Designing a nanobody against a VapC family toxin from Caldilinea

The target is a VapC family toxin from a type II toxin-antitoxin system of Caldilinea sp. The binding site is a mostly helical surface, with some loop residues, that mixes aromatic, aliphatic and charged side chains. The binder is a nanobody of 113 residues.

Target sequence: MIYLDTSALVAYYVPEPLSDIAQERLLAASAVMVSELAQIEFFSALALRQRLGHLSLSDAQRVATLFASHLAQGLYISLHLSSAVYQQAQMYIRRFDLAVKAPDALHLATAAFAQAPLVTADRQLARNAELLDIPCELLSP

Starting binder sequence: EVQLVESGGGVVQPGGSLRLSCVASRISFTLGNVAWYRQTPGNQRDWLATITILDKTKYADSVKGRFTVSRDNAKNTVYLQMNSLRPEDTALYYCRDLFPGYWGQGTLVTVSS

Structure prediction before any mutation:
């Protein structure tokens, strides 16, 4: 079982240097979890790439439709963010010794509560996971 | 359960061409990142080409310049155009949707004089 953050999702659906690595990791997992936060952030990431001209409108729509289809077919385990997850995310931030933003803290707390390793392409998030003793896999070349 | 279905295989002379098609067994399943493979008896499946949802393509050296992978999103279909076919291209050809890893049953291509 693995929990994906948004950077890992983007690596799979948007062709980039990490796409092959992300594909292999998704295929090898017995189950792949995505939170409701990661889902909203994924569509936001497509919108940003479209605004910057890195994706055409039609290409952003094709990727969004594919991801929505995968969610609807049950290919991902969709995780709800409970109040306990929000409380734990606060505790990570309230250490005041980590470079962690609210979305990052929510990803860390969600992975910890799901008891699944966090899979990410974000180096800072992976470092924060290590400092918090949260199992993590960094997607890198 | 979703399965992929290959079609377009057959017998062709050396130097000939074939176009293979890959569709899903259910209309509701959208093909994502798709790869083509081939297999000869007693061997593992060899990767040939990949096409992403955004039409980015990659090819194995053995087929680069002769094979072209493409997609038609309106038909939810992926194609493999095979040109300049050789006897060593004789194999069972498969498509695969790379997540969640669905395979087809294969279509046979025979290149013989």
């Amino acid at each position: 079982m693995i929990y994906l953050d948004t950077s890992a999702l983007v690596a799979y659906y948007v062709p980039e240097p990490l796409s092959d690595i992300a594909q292999e990791r998704l295929l090898a997992a017995s189950a792949v979890m995505v939170s409701e936060l990661a889902q909203i952030e994924f569509f936001s990431a497509l919108a940003l790439r479209q605004r910057l001209g890195h994706l055409s409108l039609s290409d952003a729509q094709r990727v969004a439709t594919l991801f929505a289809s995968h969610l609807a077919q049950g290919l991902y385990i969709s995780l709800h963010l409970s109040s306990a997850v929000y409380q734990q995310a606060q505790m990570y931030i309230r250490r005041f010794d980590l470079a962690v933003k609210a979305p990052d803290a929510l990803h860390l707390a969600t992975a910890a509560f799901a008891q699944a390793p966090l899979v990410t392409a974000d180096r800072q998030l992976a470092r924060n996971a290590e400092l918090l003793d949260i199992p993590c896999e960094l997607l890198s070349p | 359960e979703v399965q992929l279905v290959e079609s377009g295989g057959g017998v062709v002379q050396p130097g000939g061409s074939l176009r293979l098609s890959c569709v899903a067994s259910r209309i509701s399943f959208t093909l994502g990142n798709v790869a083509w493979y081939r297999q000869t008896p007693g061997n593992q499946r060899d990767w040939l080409a990949t096409i992403t949802i955004l039409d980015k393509t990659k090819y194995a050296d053995s087929v680069k310049g002769r094979f072209t992978v493409s997609r038609d999103n309106a038909k939810n279909t992926v194609y493999l155009q095979m040109n300049s076919l050789r006897p060593e291209d004789t194999a069972l050809y498969y498509c695969r949707d790379l997540f969640p890893g669905y395979w087809g049953q294969g279509t046979l291509v025979t290149v013989s004089s």

Residues are numbered sequentially along each chain, without an antibody numbering scheme. All structures and effects on binding are computed with a model, and none is measured.

In the starting model, the binder's CDR1 loop lies against target Leu66 and Gln73. CDR2 covers target Pro15, Asp59, Arg62, Val63 and Leu66, and also pairs with Asp20. CDR3 meets target Tyr12, Gln23, Leu26, Leu75 and Tyr76. Each variant is made from the best design so far and compared with it, beginning with the starting design.

Variant 1. Following the change of asparagine 33 to phenylalanine in CDR1, the binder is predicted to bind less tightly. Asn33 only grazes target Tyr12 and Gln23, whereas the ring lies against these and against Tyr13 and Leu66. Binder Leu98, however, loses its contact with target Gln23, so the added bulk may displace a neighbour. The change is dropped.

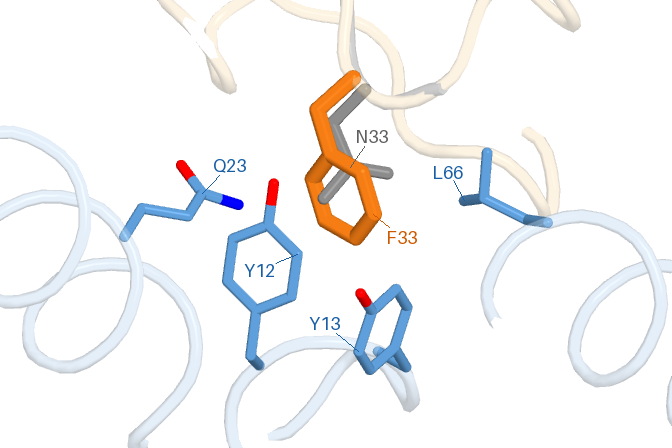
Asparagine 33 to phenylalanine beside target Tyr12, Tyr13, Gln23 and Leu66, with the old side chain gray, the new one orange and target residues blue. Dashes in these pictures mark polar contacts in a single prediction; the text counts only contacts that most of the models share.

Variant 2. Changing serine 28 to aspartate in CDR1 leaves the predicted stability of the complex about the same. Ser28 brushes target Ser69 and Gln73, while Asp28 has a backbone hydrogen bond to Gln73. Such a bond need not involve the new carboxylate, and it brings no clear benefit here. Serine stays.

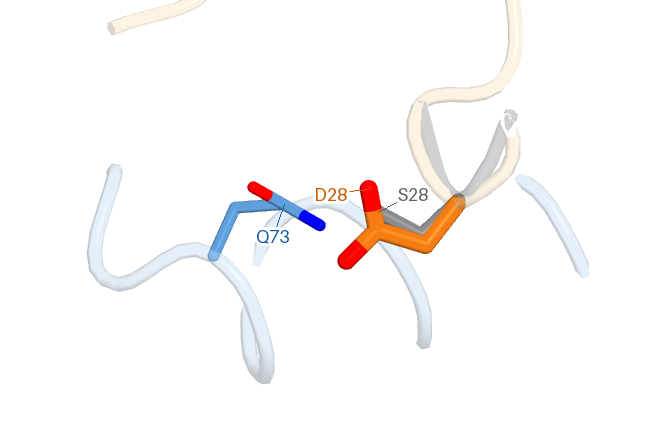
Serine 28 to aspartate, shown with target Gln73.

Variant 3. For the leucine 54 to serine variant, predicted affinity declines sharply. Leu54, in CDR2, nestles against target Pro15, Asp59 and Val63. With serine the model cannot place the binder confidently, so no new contacts can be trusted. A small polar side chain probably leaves the nonpolar surface of Pro15 and Val63 uncovered. Leucine is retained.

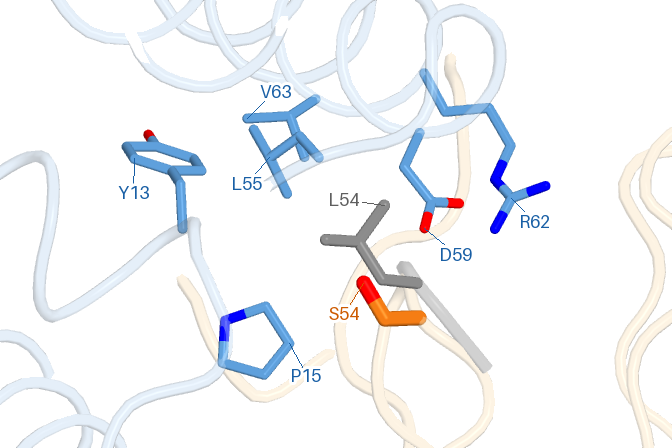
Leucine 54 to serine, with target residues including Pro15, Asp59, Arg62 and Val63.

Variant 4. With leucine 54 changed to asparagine, the binder is expected to bind much less tightly. Again the model finds no reliable arrangement of the complex. Asparagine is close to leucine in size but ends in a polar amide, which suggests that the patch around target Pro15 and Val63 needs nonpolar character as well as volume. The change is discarded.

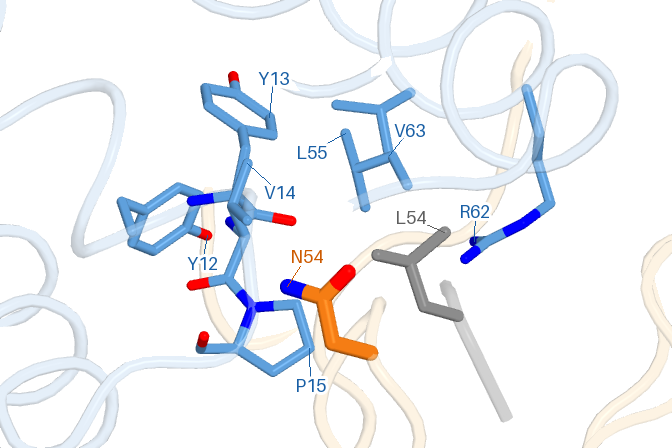
Leucine 54 to asparagine, with target residues including Tyr13, Pro15, Arg62 and Val63.

Variant 5. Changing leucine 54 to phenylalanine together with leucine 98 to methionine in CDR3 is predicted to destabilize the complex. Phe54 keeps leucine's partners and also reaches target Val14 and Leu55, while Met98 meets target Gln23 as before. Binder Ser28 gains a hydrogen bond to target Gln73, but binder Thr52 and Lys56 come away from target Pro15. The ring may push its neighbours aside, although the methionine could also be responsible. Neither change is kept.

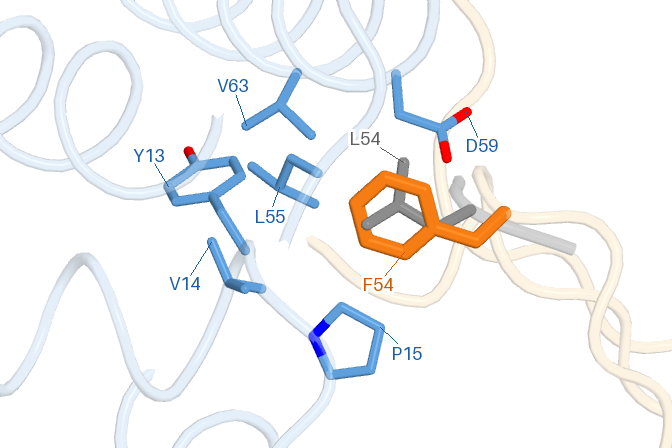
Leucine 54 to phenylalanine, with target residues including Val14, Pro15, Leu55, Asp59 and Val63.

Variant 6. For the threonine 30 to isoleucine variant, computed affinity improves. Both versions of this CDR1 residue rest against target Leu66, but isoleucine has hydrocarbon in place of the hydroxyl, plausibly a better match for a leucine. Elsewhere, binder Arg96 gains contact with target Leu27, while binder Thr52 leaves target Pro15 and binder Ile53 stops leaning on target Arg62. This becomes the best design so far.

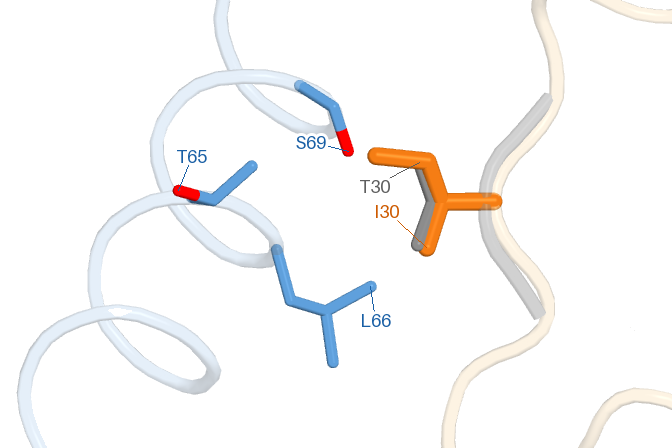
Threonine 30 to isoleucine, shown with target Thr65, Leu66 and Ser69.

Variant 7. After the change of phenylalanine 29 to aspartate in CDR1, the binder is predicted to bind about as tightly as the best design so far. The ring lies against target Gln73, which aspartate only skims. Binder Thr52 returns to target Pro15, and binder Arg96 loses target Leu27. The ring's contact seems to matter little in this design, or its loss is offset. Phenylalanine stays.

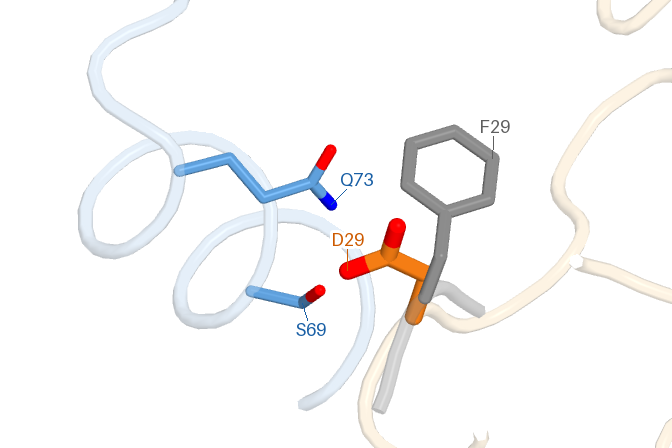
Phenylalanine 29 to aspartate, shown with target Ser69 and Gln73.

Variant 8. Changing proline 100 to phenylalanine in CDR3 stabilizes the modelled complex. Proline touches only target Leu75, whereas phenylalanine spans His70, Leu75 and Tyr76, a group likely to suit a broad aromatic face. Binder Phe99 gives up target Tyr76 and gains Tyr13. Binder Ser28 forms a backbone hydrogen bond to target Gln73, and binder Thr52 regains target Pro15. Binder Phe29 loses target Gln73, and binder Asn73 loses target Arg62. Phe100 joins Ile30 in the best design so far.

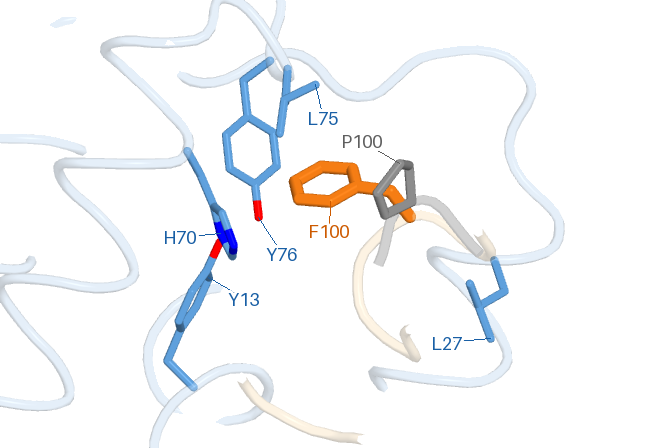
Proline 100 to phenylalanine, with target residues including His70, Leu75 and Tyr76.

Variant 9. For the phenylalanine 99 to tryptophan variant, predicted affinity falls steeply. Phe99, in CDR3, sits among target Tyr12, Tyr13, Leu66 and His70. Tryptophan keeps these partners and adds a backbone hydrogen bond to Tyr12, so the contacts do not explain the drop. The larger ring system may simply fit the space poorly. Phe99 is retained.

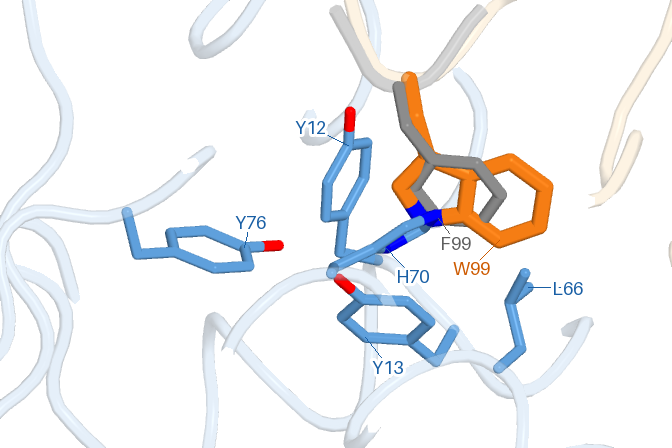
Phenylalanine 99 to tryptophan, with target residues including Tyr12, Tyr13, Leu66 and His70.

Variant 10. Following the change of asparagine 33 to serine, the binder is expected to bind less tightly. Asparagine's light touch on target Tyr12 and Gln23 disappears, and serine makes no lasting contact with the target. Since phenylalanine also fares worse here, the position may call for a side chain of intermediate size. Asn33 stays.

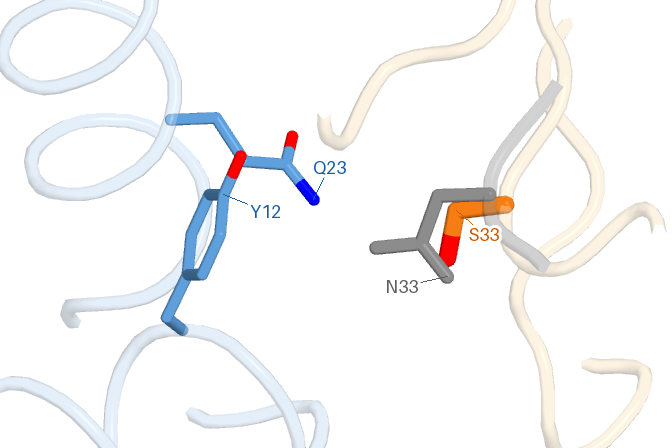
Asparagine 33 to serine, shown with target Tyr12 and Gln23.

Variant 11. Changing phenylalanine 100 to leucine strongly destabilizes the modelled complex. Leucine holds on to target Leu75 but loses His70 and Tyr76, leaving the same partner that proline had. Nonpolar character alone therefore seems insufficient, and the reach and flat face of the ring probably matter. Phe100 is retained.

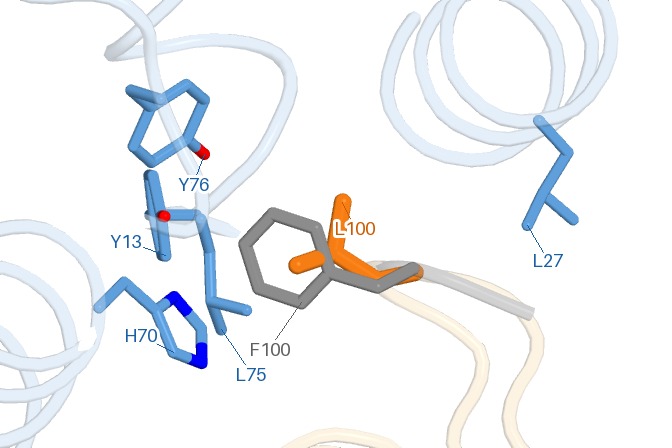
Phenylalanine 100 to leucine, with target residues including His70, Leu75 and Tyr76.

Variant 12. For the variant combining serine 28 to phenylalanine with isoleucine 30 to arginine, computed affinity declines. Phe28 preserves the backbone hydrogen bond to target Gln73. Arg30 trades isoleucine's close contact with target Leu66 for glancing ones with Leu66, Ser69, His70 and Gln73. Losing that nonpolar fit is a plausible cause, but the two effects cannot be separated. Both changes are dropped.

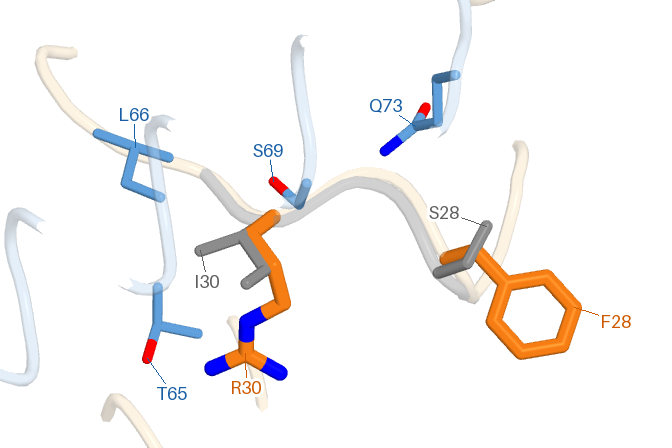
Isoleucine 30 to arginine and serine 28 to phenylalanine, shown with target Thr65, Leu66, Ser69 and Gln73.

Variant 13. With aspartate 55 changed to tryptophan in CDR2, the binder is predicted to bind far less tightly. Asp55 forms a salt bridge with target Arg62, and tryptophan can lie against that arginine but cannot balance its charge. This may be especially costly because binder Arg71, in the framework, places another positive charge near Arg62. Aspartate stays.

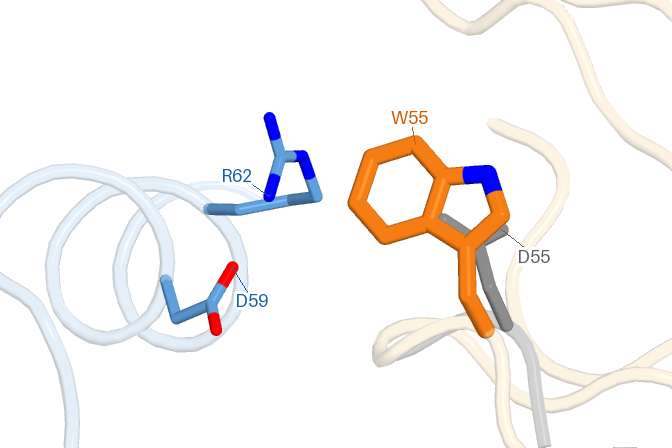
Aspartate 55 to tryptophan, shown with target Asp59 and Arg62.

Variant 14. Changing leucine 98 to phenylalanine is predicted to destabilize the complex severely. Both side chains sit against target Gln23, so the contacts offer no explanation. A rigid ring may be harder to accommodate here, or may disturb the adjacent binder residues Phe99 and Phe100. Leucine is retained.

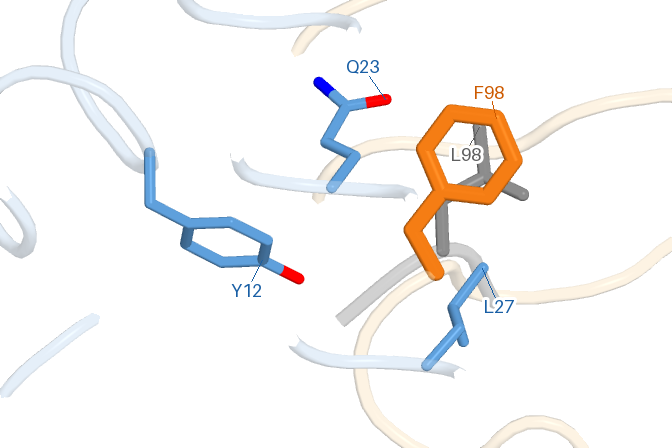
Leucine 98 to phenylalanine, shown with target Tyr12, Gln23 and Leu27.

Variant 15. For the variant combining phenylalanine 29 to tyrosine with leucine 54 to isoleucine, predicted affinity improves. Phe29 by now rests against target Leu75, and tyrosine does the same. Ile54 keeps target Pro15 and Asp59 but loses Val63, while binder Ile53 settles back against target Arg62. Both changes are conservative, preserving an aromatic ring and a branched nonpolar side chain, and neither can be credited alone. Both enter the best design so far.

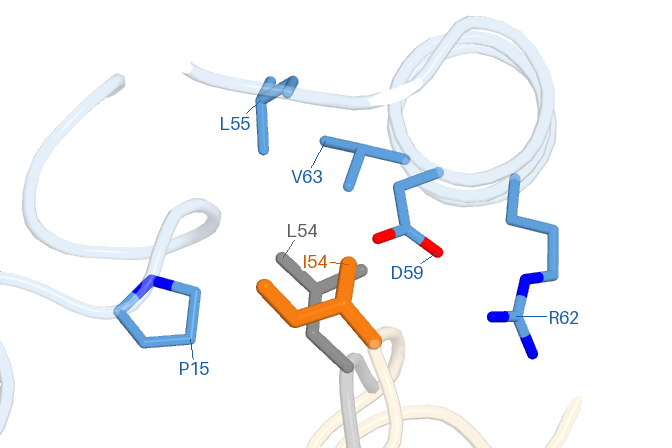
Leucine 54 to isoleucine, with target residues including Pro15, Asp59, Arg62 and Val63.

Variant 16. Following the changes of tyrosine 29 to tryptophan and threonine 52 to isoleucine in CDR2, the binder is expected to bind less tightly. Trp29 keeps target Leu75 and adds Gln73, while Ile52 meets target Pro15 just as threonine does. These contacts do not account for the decline, which could come from either change. Neither is kept.

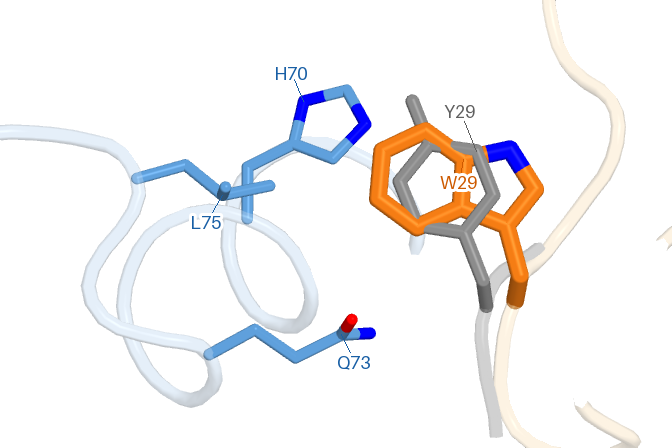
Tyrosine 29 to tryptophan, shown with target His70, Gln73 and Leu75.

The best design overall is variant 15, which carries phenylalanine 29 to tyrosine, threonine 30 to isoleucine, leucine 54 to isoleucine and proline 100 to phenylalanine. It is predicted to bind far more tightly than the starting design, and its interface is modelled with confidence.

Final binder sequence: EVQLVESGGGVVQPGGSLRLSCVASRISYILGNVAWYRQTPGNQRDWLATITIIDKTKYADSVKGRFTVSRDNAKNTVYLQMNSLRPEDTALYYCRDLFFGYWGQGTLVTVSS

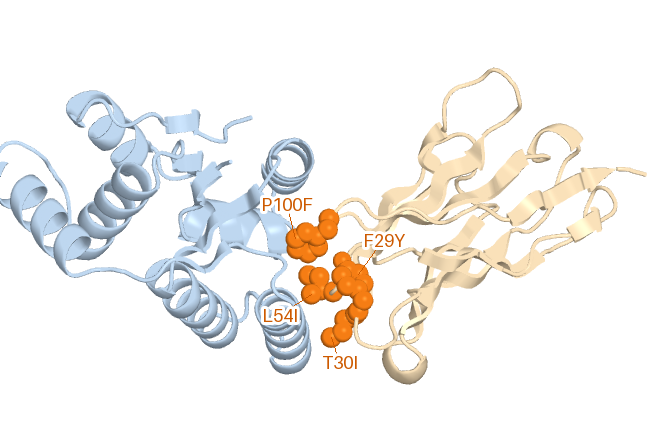
The whole final complex, with the target pale blue, the binder pale orange and the side chains that differ from the start as orange spheres.

Against this target, the predictions favor nonpolar side chains of well-matched size alongside a charge pair. In CDR3, they favor phenylalanine at both 99 and 100, the first among target Tyr12, Tyr13, Leu66 and His70 and the second across His70, Leu75 and Tyr76, with leucine at 98 beside target Gln23. In CDR2, they favor leucine or isoleucine at 54 against target Pro15, and aspartate at 55 opposite target Arg62. The salt bridge from binder Lys58 to target Asp20 is present at both start and finish but is untested. In CDR1, they favor isoleucine at 30 against target Leu66 and asparagine at 33, while positions 28 and 29 each tolerate aspartate in earlier designs.

The predictions argue against small or amide-bearing polar residues at 54, giving up the charge at 55 for a bulky ring, and replacing the ring at 100 with leucine. They also disfavor extra bulk at 33, 98 and 99, where a larger side chain can keep or add contacts and still lower predicted affinity.